Designing a minibinder for ubiquitin-conjugating enzyme E2-17 kDa

Target sequence: MSTPARRRLMRDFKRLQEDPPTGVSGAPTDNNIMIWNAVIFGPHDTPFEDGTFKLTIEFTEEYPNKPPTVRFVSKVFHPNVYADGGICLDILQNRWSPTYDVSAILTSIQSLLSDPNPNSPANSTAAQLYKENRREYEKRVKACVEQSFID

Starting binder sequence: QEDDIDEEFRELLMKAYRRLRRIVRKLPKRAKRADSPRDKRKFRRLIEYLRELMREVKRMIDEIARQ

In silico complex, binder last:
């Protein structure tokens, strides 16, 4: 009863454990390889620095032909993160490729924290502040960082 | 067979568990040397997260063993 998606996820998990990218981690949860918890640590030299941001990743049997659903559980103030934790990122949508694995997904999201795309806003307030009042943007982000140390 | 796949997954989980345990054992020494309260919180948070991850991995190992 192993499926291609489940076998691929075992390979993704193996790579993540044996060759972990800096500042990301994840594992299956709920005794179900199709549902993962993950964490992304805020990149150095960004307002997200030192933040500990939790995510969920939900796969379907169409993985890796279709992307998983990835959502922040932690509160994140970012131009490309929706209020419900959803993420506006092209590789999770129309630029998905079956060659991306969980490690690549997590590192791409970490890079998005460093380099917002203000032209595809999921959070218009964050996008506006990022463009027009970077100091206030960073203040709001740093509040999220402090909250991540609690939950 | 399903038994072969379950055994492969269990072995992968065991490897992950051993690696995580090794990391968690080193982190308190690094946290002790951290200079700032913020860095100490960061290391403590990381240790707590990794311990939780180890518990989840251990639960999955045990569940496969009961089959």
């Amino acid at each position: 009863m192993s499926t291609p998606a489940r076998r691929r996820l075992m390979r993704d998990f193996k790579r993540l454990q044996e060759d972990p990218p800096t500042g990301v981690s994840g594992a299956p949860t709920d005794n179900n390889i199709m549902i993962w918890n993950a964490v992304i640590f805020g990149p150095h030299d960004t307002p997200f620095e030192d933040g500990t941001f939790k995510l969920t990743i939900e796969f379907t049997e169409e993985y890796p032909n279709k992307p998983p659903t990835v959502r922040f559980v932690s509160k994140v103030f970012h131009p490309n993160v929706y209020a419900d934790g959803g993420i506006c990122l092209d590789i999770l949508q129309n630029r998905w490729s079956p060659t991306y694995d969980v490690s690549a997904i997590l590192t791409s999201i970490q890079s998005l924290l460093s380099d917002p795309n203000p032209n595809s806003p999921a959070n218009s307030t964050a996008a506006q502040l990022y463009k027009e009042n970077r100091r206030e943007y960073e203040k709001r982000v740093k509040a999220c960082v402090e909250q991540s140390f609690i939950d | 067979q399903e038994d072969d796949i379950d055994e492969e997954f269990r072995e992968l989980l065991m490897k992950a568990y051993r690696r995580l345990r090794r990391i968690v054992r080193k982190l308190p020494k690094r946290a002790k040397r951290a200079d700032s309260p913020r860095d100490k919180r960061k290391f403590r948070r990381l240790i707590e997260y990794l311990r939780e991850l180890m518990r989840e991995v251990k639960r999955m190992i045990d569940e496969i063993a009961r089959q």

All structures and binding outcomes here are computed predictions, and none has been measured.

Step 1. Is the binder's predicted binding stronger or weaker with K29R? Result: Neither; about equal. This substitution in the binder's first helix exchanges one long, positive side chain for another. The model cannot place the binder reliably on the target with either, so there are no dependable contacts to compare. The starting sequence remains the working design.

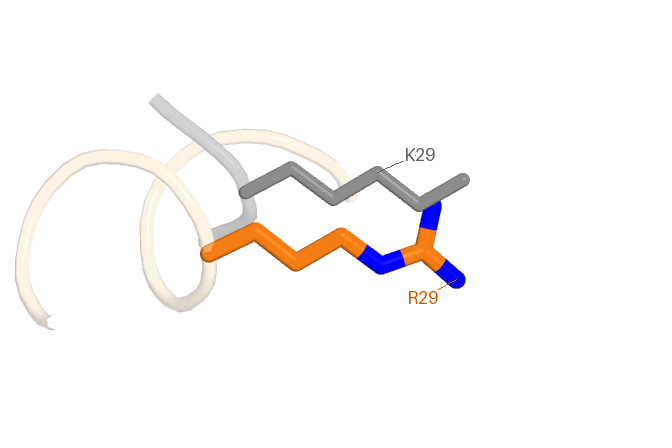
K29R, with no target residue near enough to draw; in the close-ups the old side chain is gray, the new one orange and target residues blue. Each close-up shows one of several predicted models, with close polar atoms joined by dashes; the text goes by what most predictions agree on, which may be fewer bonds.

Step 2. How would K15V change the binder's modelled engagement with the target? Result: It leaves predicted engagement essentially unchanged. A flexible, charged residue in the first helix becomes a small, branched hydrophobic one, but the binder's placement is uncertain both before and after. K15 stays.

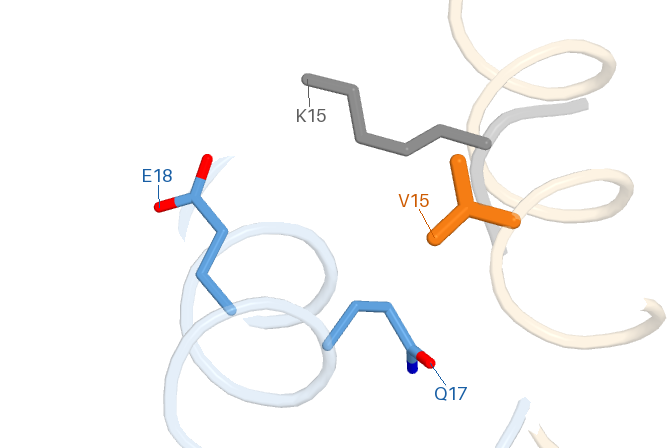
K15V with target residues Q17 and E18.

Step 3. Does the L13R variant gain or lose predicted affinity for the target? Result: It loses predicted affinity. Neither version docks convincingly, so contacts cannot explain the decline. One possibility is that this part of the first helix needs a hydrophobic side chain and accommodates a charge poorly. Leucine is retained.

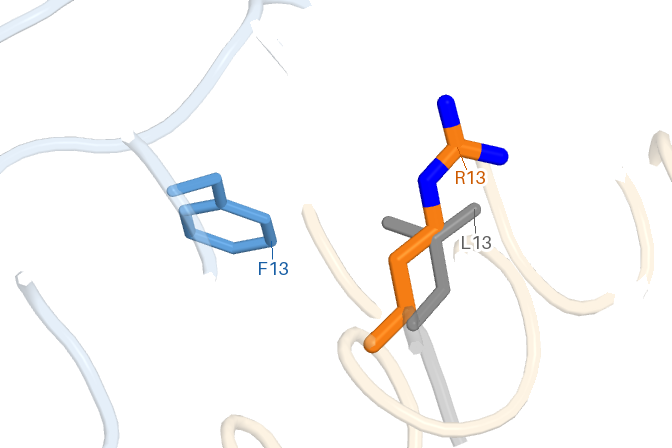
L13R with target residue F13.

Step 4. Would you expect E2W to help this binder engage the target? Result: No, predicted engagement seems unaffected. Tryptophan offers a large aromatic surface in place of an acidic group near the binder's N-terminus, yet the model still finds no trustworthy arrangement of the two proteins. The substitution is set aside.

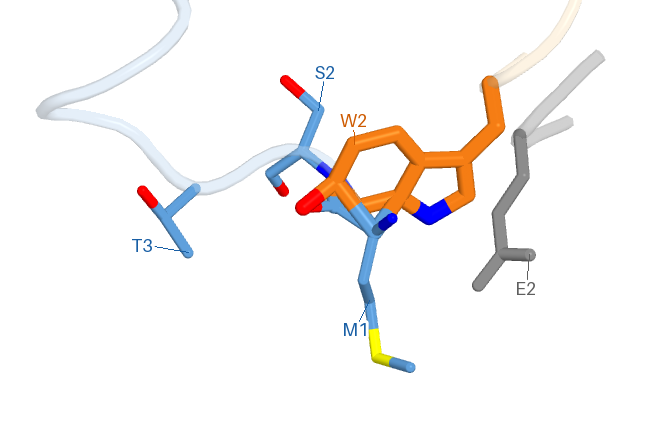
E2W with target residues M1, S2 and T3.

Step 5. How does I5F rate in the predictions: helps, hurts, or neutral? Result: It helps. With isoleucine the binder has no settled position; with phenylalanine it does, and the new ring rests against target S2, R6, M10 and I33. The methionine, the isoleucine and the aliphatic stretch of the arginine offer a largely nonpolar surface, so the broad ring plausibly anchors this end of the first helix. I5F enters the working design.

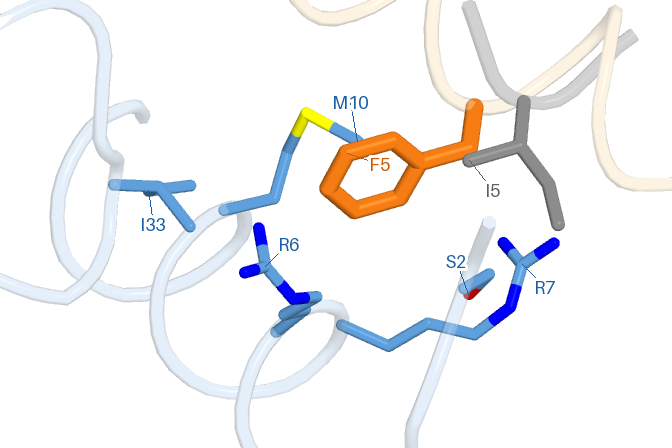
I5F with target residues S2, R6, R7, M10 and I33.

Step 6. With E2N, F5W and K42V together, is predicted binding stronger or weaker? Result: Weaker. Binder position 2 only grazes the target's N-terminus with either residue. Tryptophan at position 5 keeps target M10 and I33 but loses S2 and R6, so the larger ring covers less of the patch. In the second helix, K42 lies against target D50 and F149 and forms a salt bridge with D50, whereas valine retains only F149. Either the poorer ring fit or the missing charge pair could be responsible, and none of the substitutions is kept.

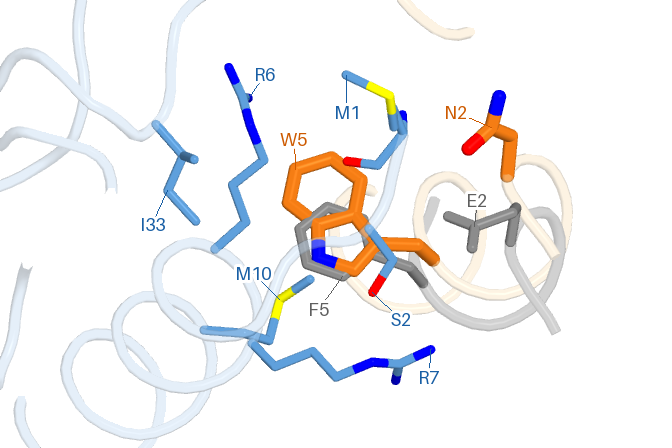
F5W and E2N with target residues M1, S2, R6, R7, M10 and I33.

Step 7. What would E8I do to the binder's computed engagement with the target? Result: It weakens predicted engagement. Binder E8 leans on target M10, and with isoleucine the whole binder loses its reliable placement. A hydrophobic residue might seem a natural neighbor for methionine, so that contact does not explain the outcome. Glutamate may simply be better suited to a partly exposed helical position, and it stays.

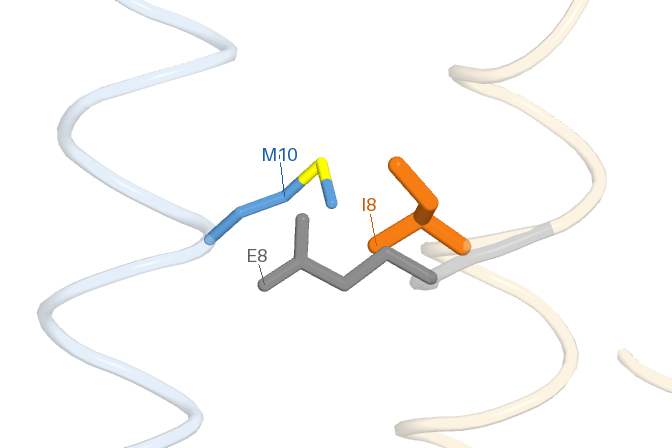
E8I with target residue M10.

Step 8. Does the model have the L13K variant gaining or losing affinity? Result: It loses predicted affinity, by a large margin. In the working design, binder L13 sits against the ring of target F13; with lysine, the docking becomes uncertain. Together with the arginine in step 3, this suggests that a positive charge is costly where a nonpolar side chain meets the target's aromatic surface. L13 remains.

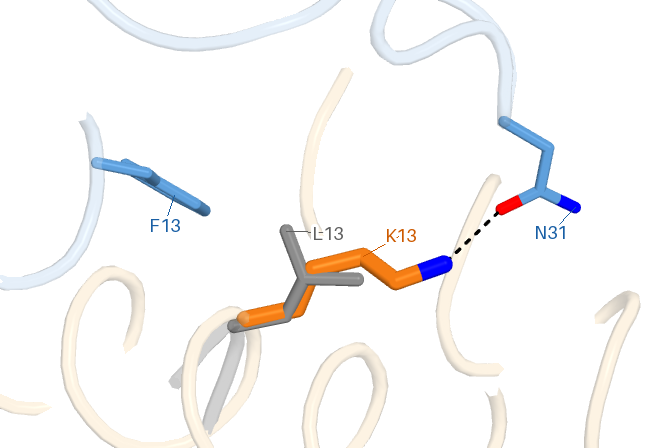
L13K with target residues F13 and N31.

Step 9. Should M60Q be expected to help the binder engage the target? Result: Yes, the model says it should help. M60, late in the second helix, lies along target loop residues T29 and N31 and the adjacent P28. Glutamine keeps contact with T29 and N31 and adds hydrogen bonds to the backbone of P28 and N31. Its amide has a reach similar to methionine's but can satisfy exposed backbone groups, which probably accounts for the gain. Elsewhere, binder R45 gains a hydrogen bond to the backbone of target D151, and binder Y49 meets target T52. M60Q joins I5F in the working design.

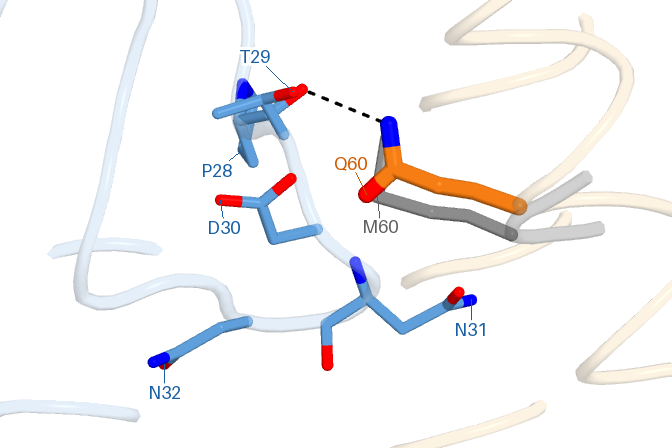
M60Q with target residues P28, T29, D30, N31 and N32.

Step 10. Taken together, are D4A, F9L and K42R predicted to help, hurt, or be neutral? Result: They hurt. Binder position 4 has no lasting target contact in either form. F9 spans target M10, F13, P28 and I33, while the smaller leucine reaches only M10 and F13. Arginine at 42 keeps the salt bridge to target D50 and adds one to E146, but binder R38 loses its own bridge to D50, and binder A16 leaves target F13. An underfilled hydrophobic patch at position 9 is a plausible cause, though this step does not isolate it. The working design is unchanged.

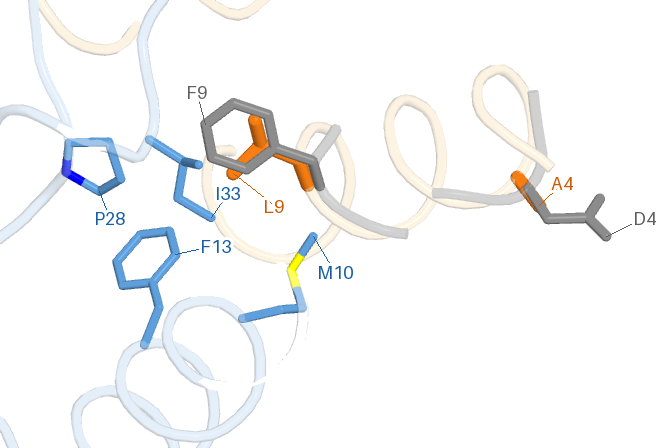
F9L and D4A with target residues M10, F13, P28 and I33.

Step 11. Which word fits the predicted binding of the F5V, R38E and K42A variant: stronger or weaker? Result: Weaker, and greatly so. Valine at binder position 5 touches only target S2, giving up R6, M10 and I33. Binder R38 forms salt bridges with target D50 and E146; glutamate loses them and brings a negative charge toward an acidic surface. Alanine at 42 still contacts target F41, D50 and F149 but cannot pair with a charge. Both helices lose interactions, so the decline cannot be assigned to one substitution, and all are discarded.

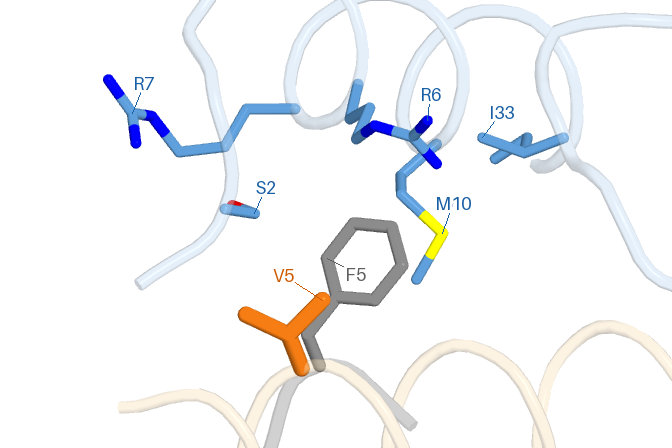
F5V with target residues S2, R6, R7, M10 and I33.

Step 12. How would L27K alter engagement with the target in the model? Result: It weakens predicted engagement sharply. Neither residue at this first-helix position makes steady contact with the target. Binder R45 does move close to the like-charged target K54, but direct contacts explain little here. Leucine may support the packing between the binder's own helices, which a lysine could disturb. L27 is kept.

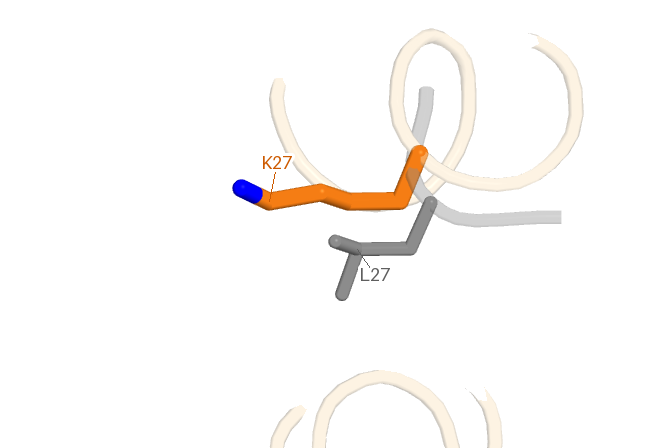
L27K, with no target residue close enough to be shown.

Step 13. With K42R alone, does the binder gain or lose predicted affinity? Result: Neither; predicted affinity is about the same. Arginine reproduces lysine's contacts with target D50 and F149, including the salt bridge to D50, so either long, basic side chain appears to serve. This also suggests that the decline in step 10 involves D4A or F9L, alone or in combination with the arginine. The working design keeps lysine.

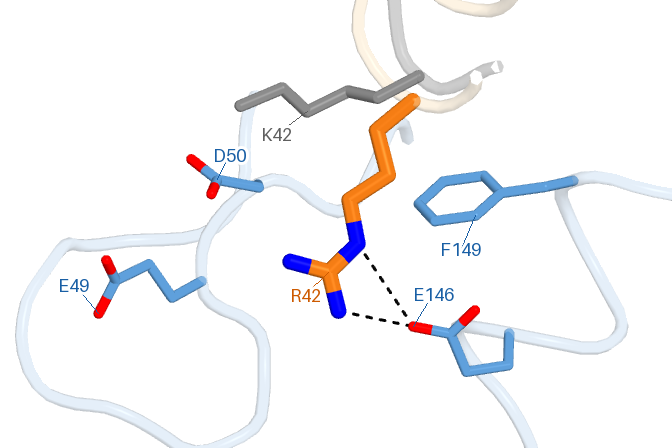
K42R with target residues E49, D50, E146 and F149.

Step 14. Would you expect L12V, K42R and E56R together to improve engagement? Result: No, they are predicted to hinder it. Binder L12 contacts target M10, F13 and K14, and the shorter valine misses M10. Binder E56 hydrogen-bonds to target T29 and the backbone of D30, despite sitting near D30's negative charge; arginine gives up these bonds and merely brushes target N37. R42 pairs with target E146 instead of D50. Binder R38 also loses its bridge to D50, and R45 its backbone hydrogen bonds to target S148 and D151, although binder E8 gains a salt bridge to target K14. Since K42R alone is neutral, L12V and E56R are the likelier causes. None is carried forward.

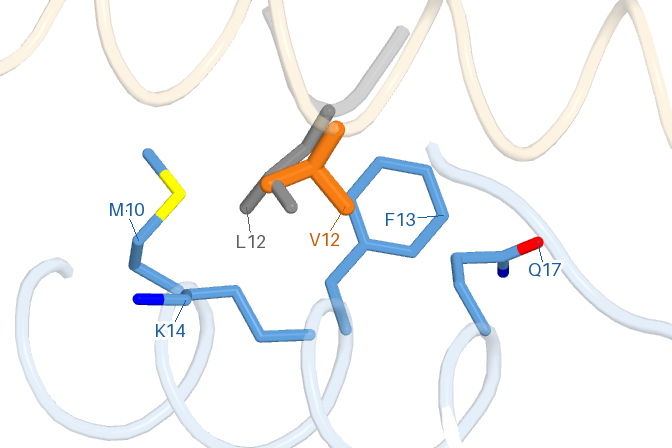
L12V with target residues M10, F13, K14 and Q17.

Step 15. How do the predictions rate F5L, E8L and Q60R as a set: helps, hurts, or neutral? Result: It hurts badly. The model no longer settles on a binding position. The substitutions remove the ring beside target S2, R6, M10 and I33, the glutamate beside M10, and the amide bonded to the backbone of target P28 and N31. Steps 5, 7 and 9 suggest that each of those binder residues matters, but their shares cannot be separated here. The working design stands.

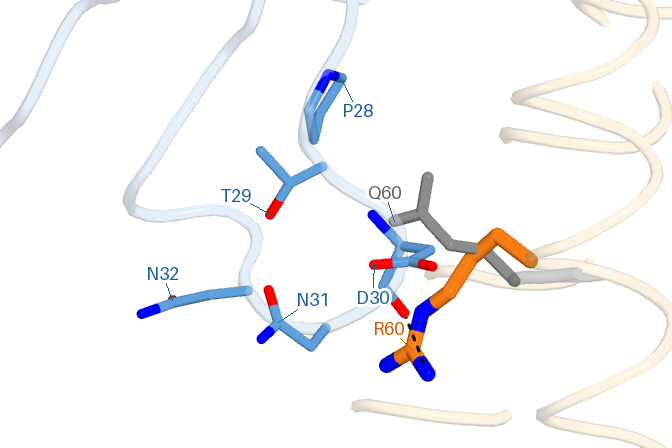
Q60R with target residues P28, T29, D30, N31 and N32.

Step 16. Is modelled binding stronger or weaker with L46Q, Y49E and L53F? Result: Stronger, by a wide margin. All lie in the binder's second helix. L53 scarcely reaches target N37, whereas phenylalanine spreads over the strand residues S25, G26, A27, N37, A38 and V39. These mostly small residues plausibly leave room for a flat ring to lie close to the sheet. Position 46 gives up its contact with target F41, which binder L50 takes over, and Q46 only skims target D50 and T52. E49 touches target T52 and K54 more lightly than tyrosine does. The contacts point to F53 as the main contributor, but no variant tests it alone. All three substitutions enter the working design.

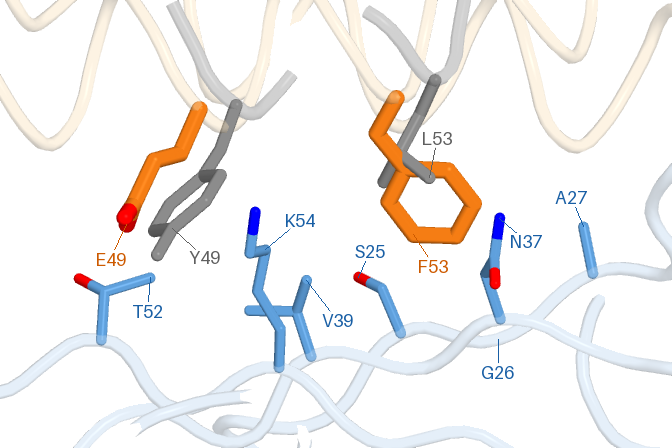
L53F and Y49E with target residues S25, G26, A27, N37, V39, T52 and K54.

Step 17. What effect would E48R have on predicted engagement? Result: It leaves predicted engagement about where it is. Binder E48 has no steady partner on the target, and arginine makes only slight contact with the target's terminal D151. A salt bridge appears between binder E49 and target K54, without a clear benefit. Position 48 seems peripheral enough to accept either charge, and E48 stays.

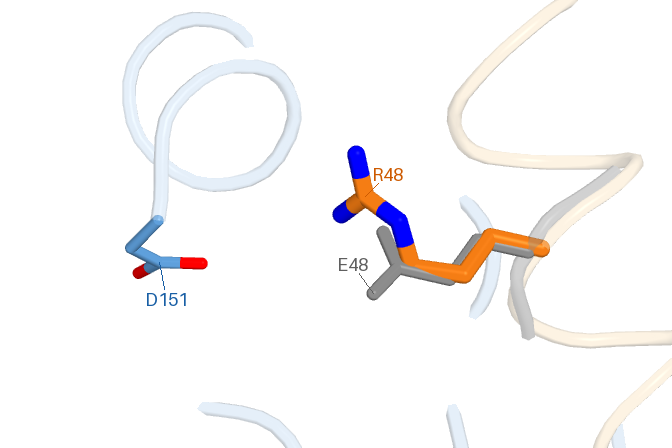
E48R with target residue D151.

Step 18. Is the I64L variant computed to gain or lose affinity? Result: Neither; predicted affinity is essentially unchanged. Near the end of the second helix, both isomers just reach target N31. Binder Q60 picks up a backbone hydrogen bond to N31, but this conservative swap makes little difference overall and is not adopted.

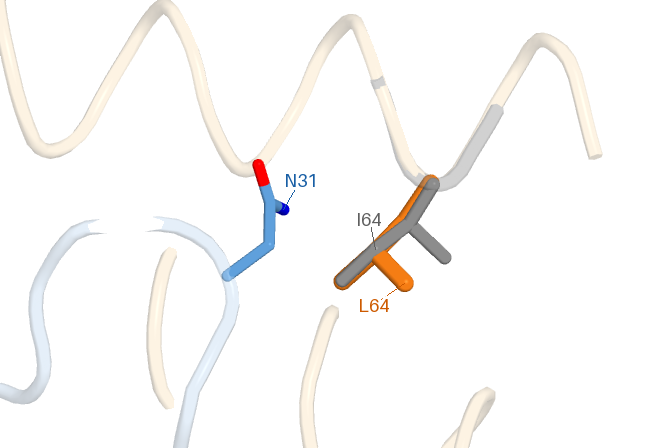
I64L with target residue N31.

The best design is the one from step 16, carrying I5F, L46Q, Y49E, L53F and M60Q. Its predicted binding is far better than the starting binder's, and its interface is modelled with confidence.

Final binder sequence: QEDDFDEEFRELLMKAYRRLRRIVRKLPKRAKRADSPRDKRKFRRQIEELREFMREVKRQIDEIARQ

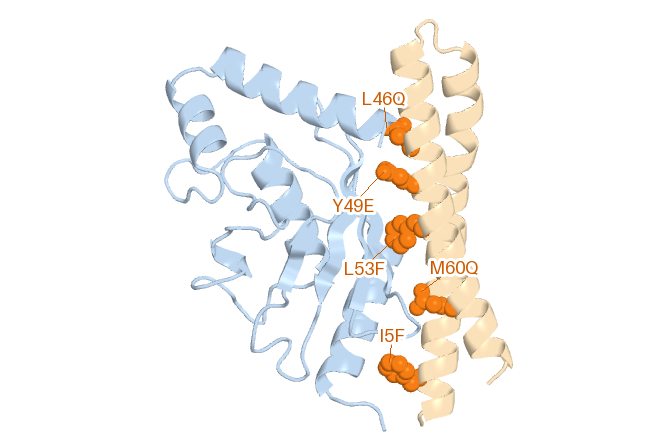
The whole final complex, with the target pale blue, the binder pale orange and the side chains that differ from the start as orange spheres.

On the first helix, the predictions favor a hydrophobic face against the target patch around M10, F13 and I33. Phenylalanine at binder position 5 has the most direct support, and F9, L12 and L13 extend that surface. Variants with smaller residues at 5, 9 or 12, or tryptophan at 5, fare worse, though those replacements are tested alongside other substitutions.

On the second helix, they favor phenylalanine at 53 over the target's sheet, supported as a set with Q46 and E49, and with L50 against target F41. Toward the target's P28 to N31 stretch, they favor hydrogen-bonding side chains: glutamine at 60 and, less certainly, glutamate at 56. Long, basic residues at 38 and 42 appear to suit target D50 and E146, with lysine and arginine about equal at 42, while binder R45 reaches the backbone of the target's C-terminus.

The predictions argue against a positive charge at binder position 13, against isoleucine in place of E8, and against lysine in place of L27, even though that leucine makes no steady target contact. Combinations that strip the basic residues from 38 and 42 or put arginine at 56 or 60 are also disfavored. The substitutions tried at the edge of the interface, at 48 and 64, offer little predicted gain.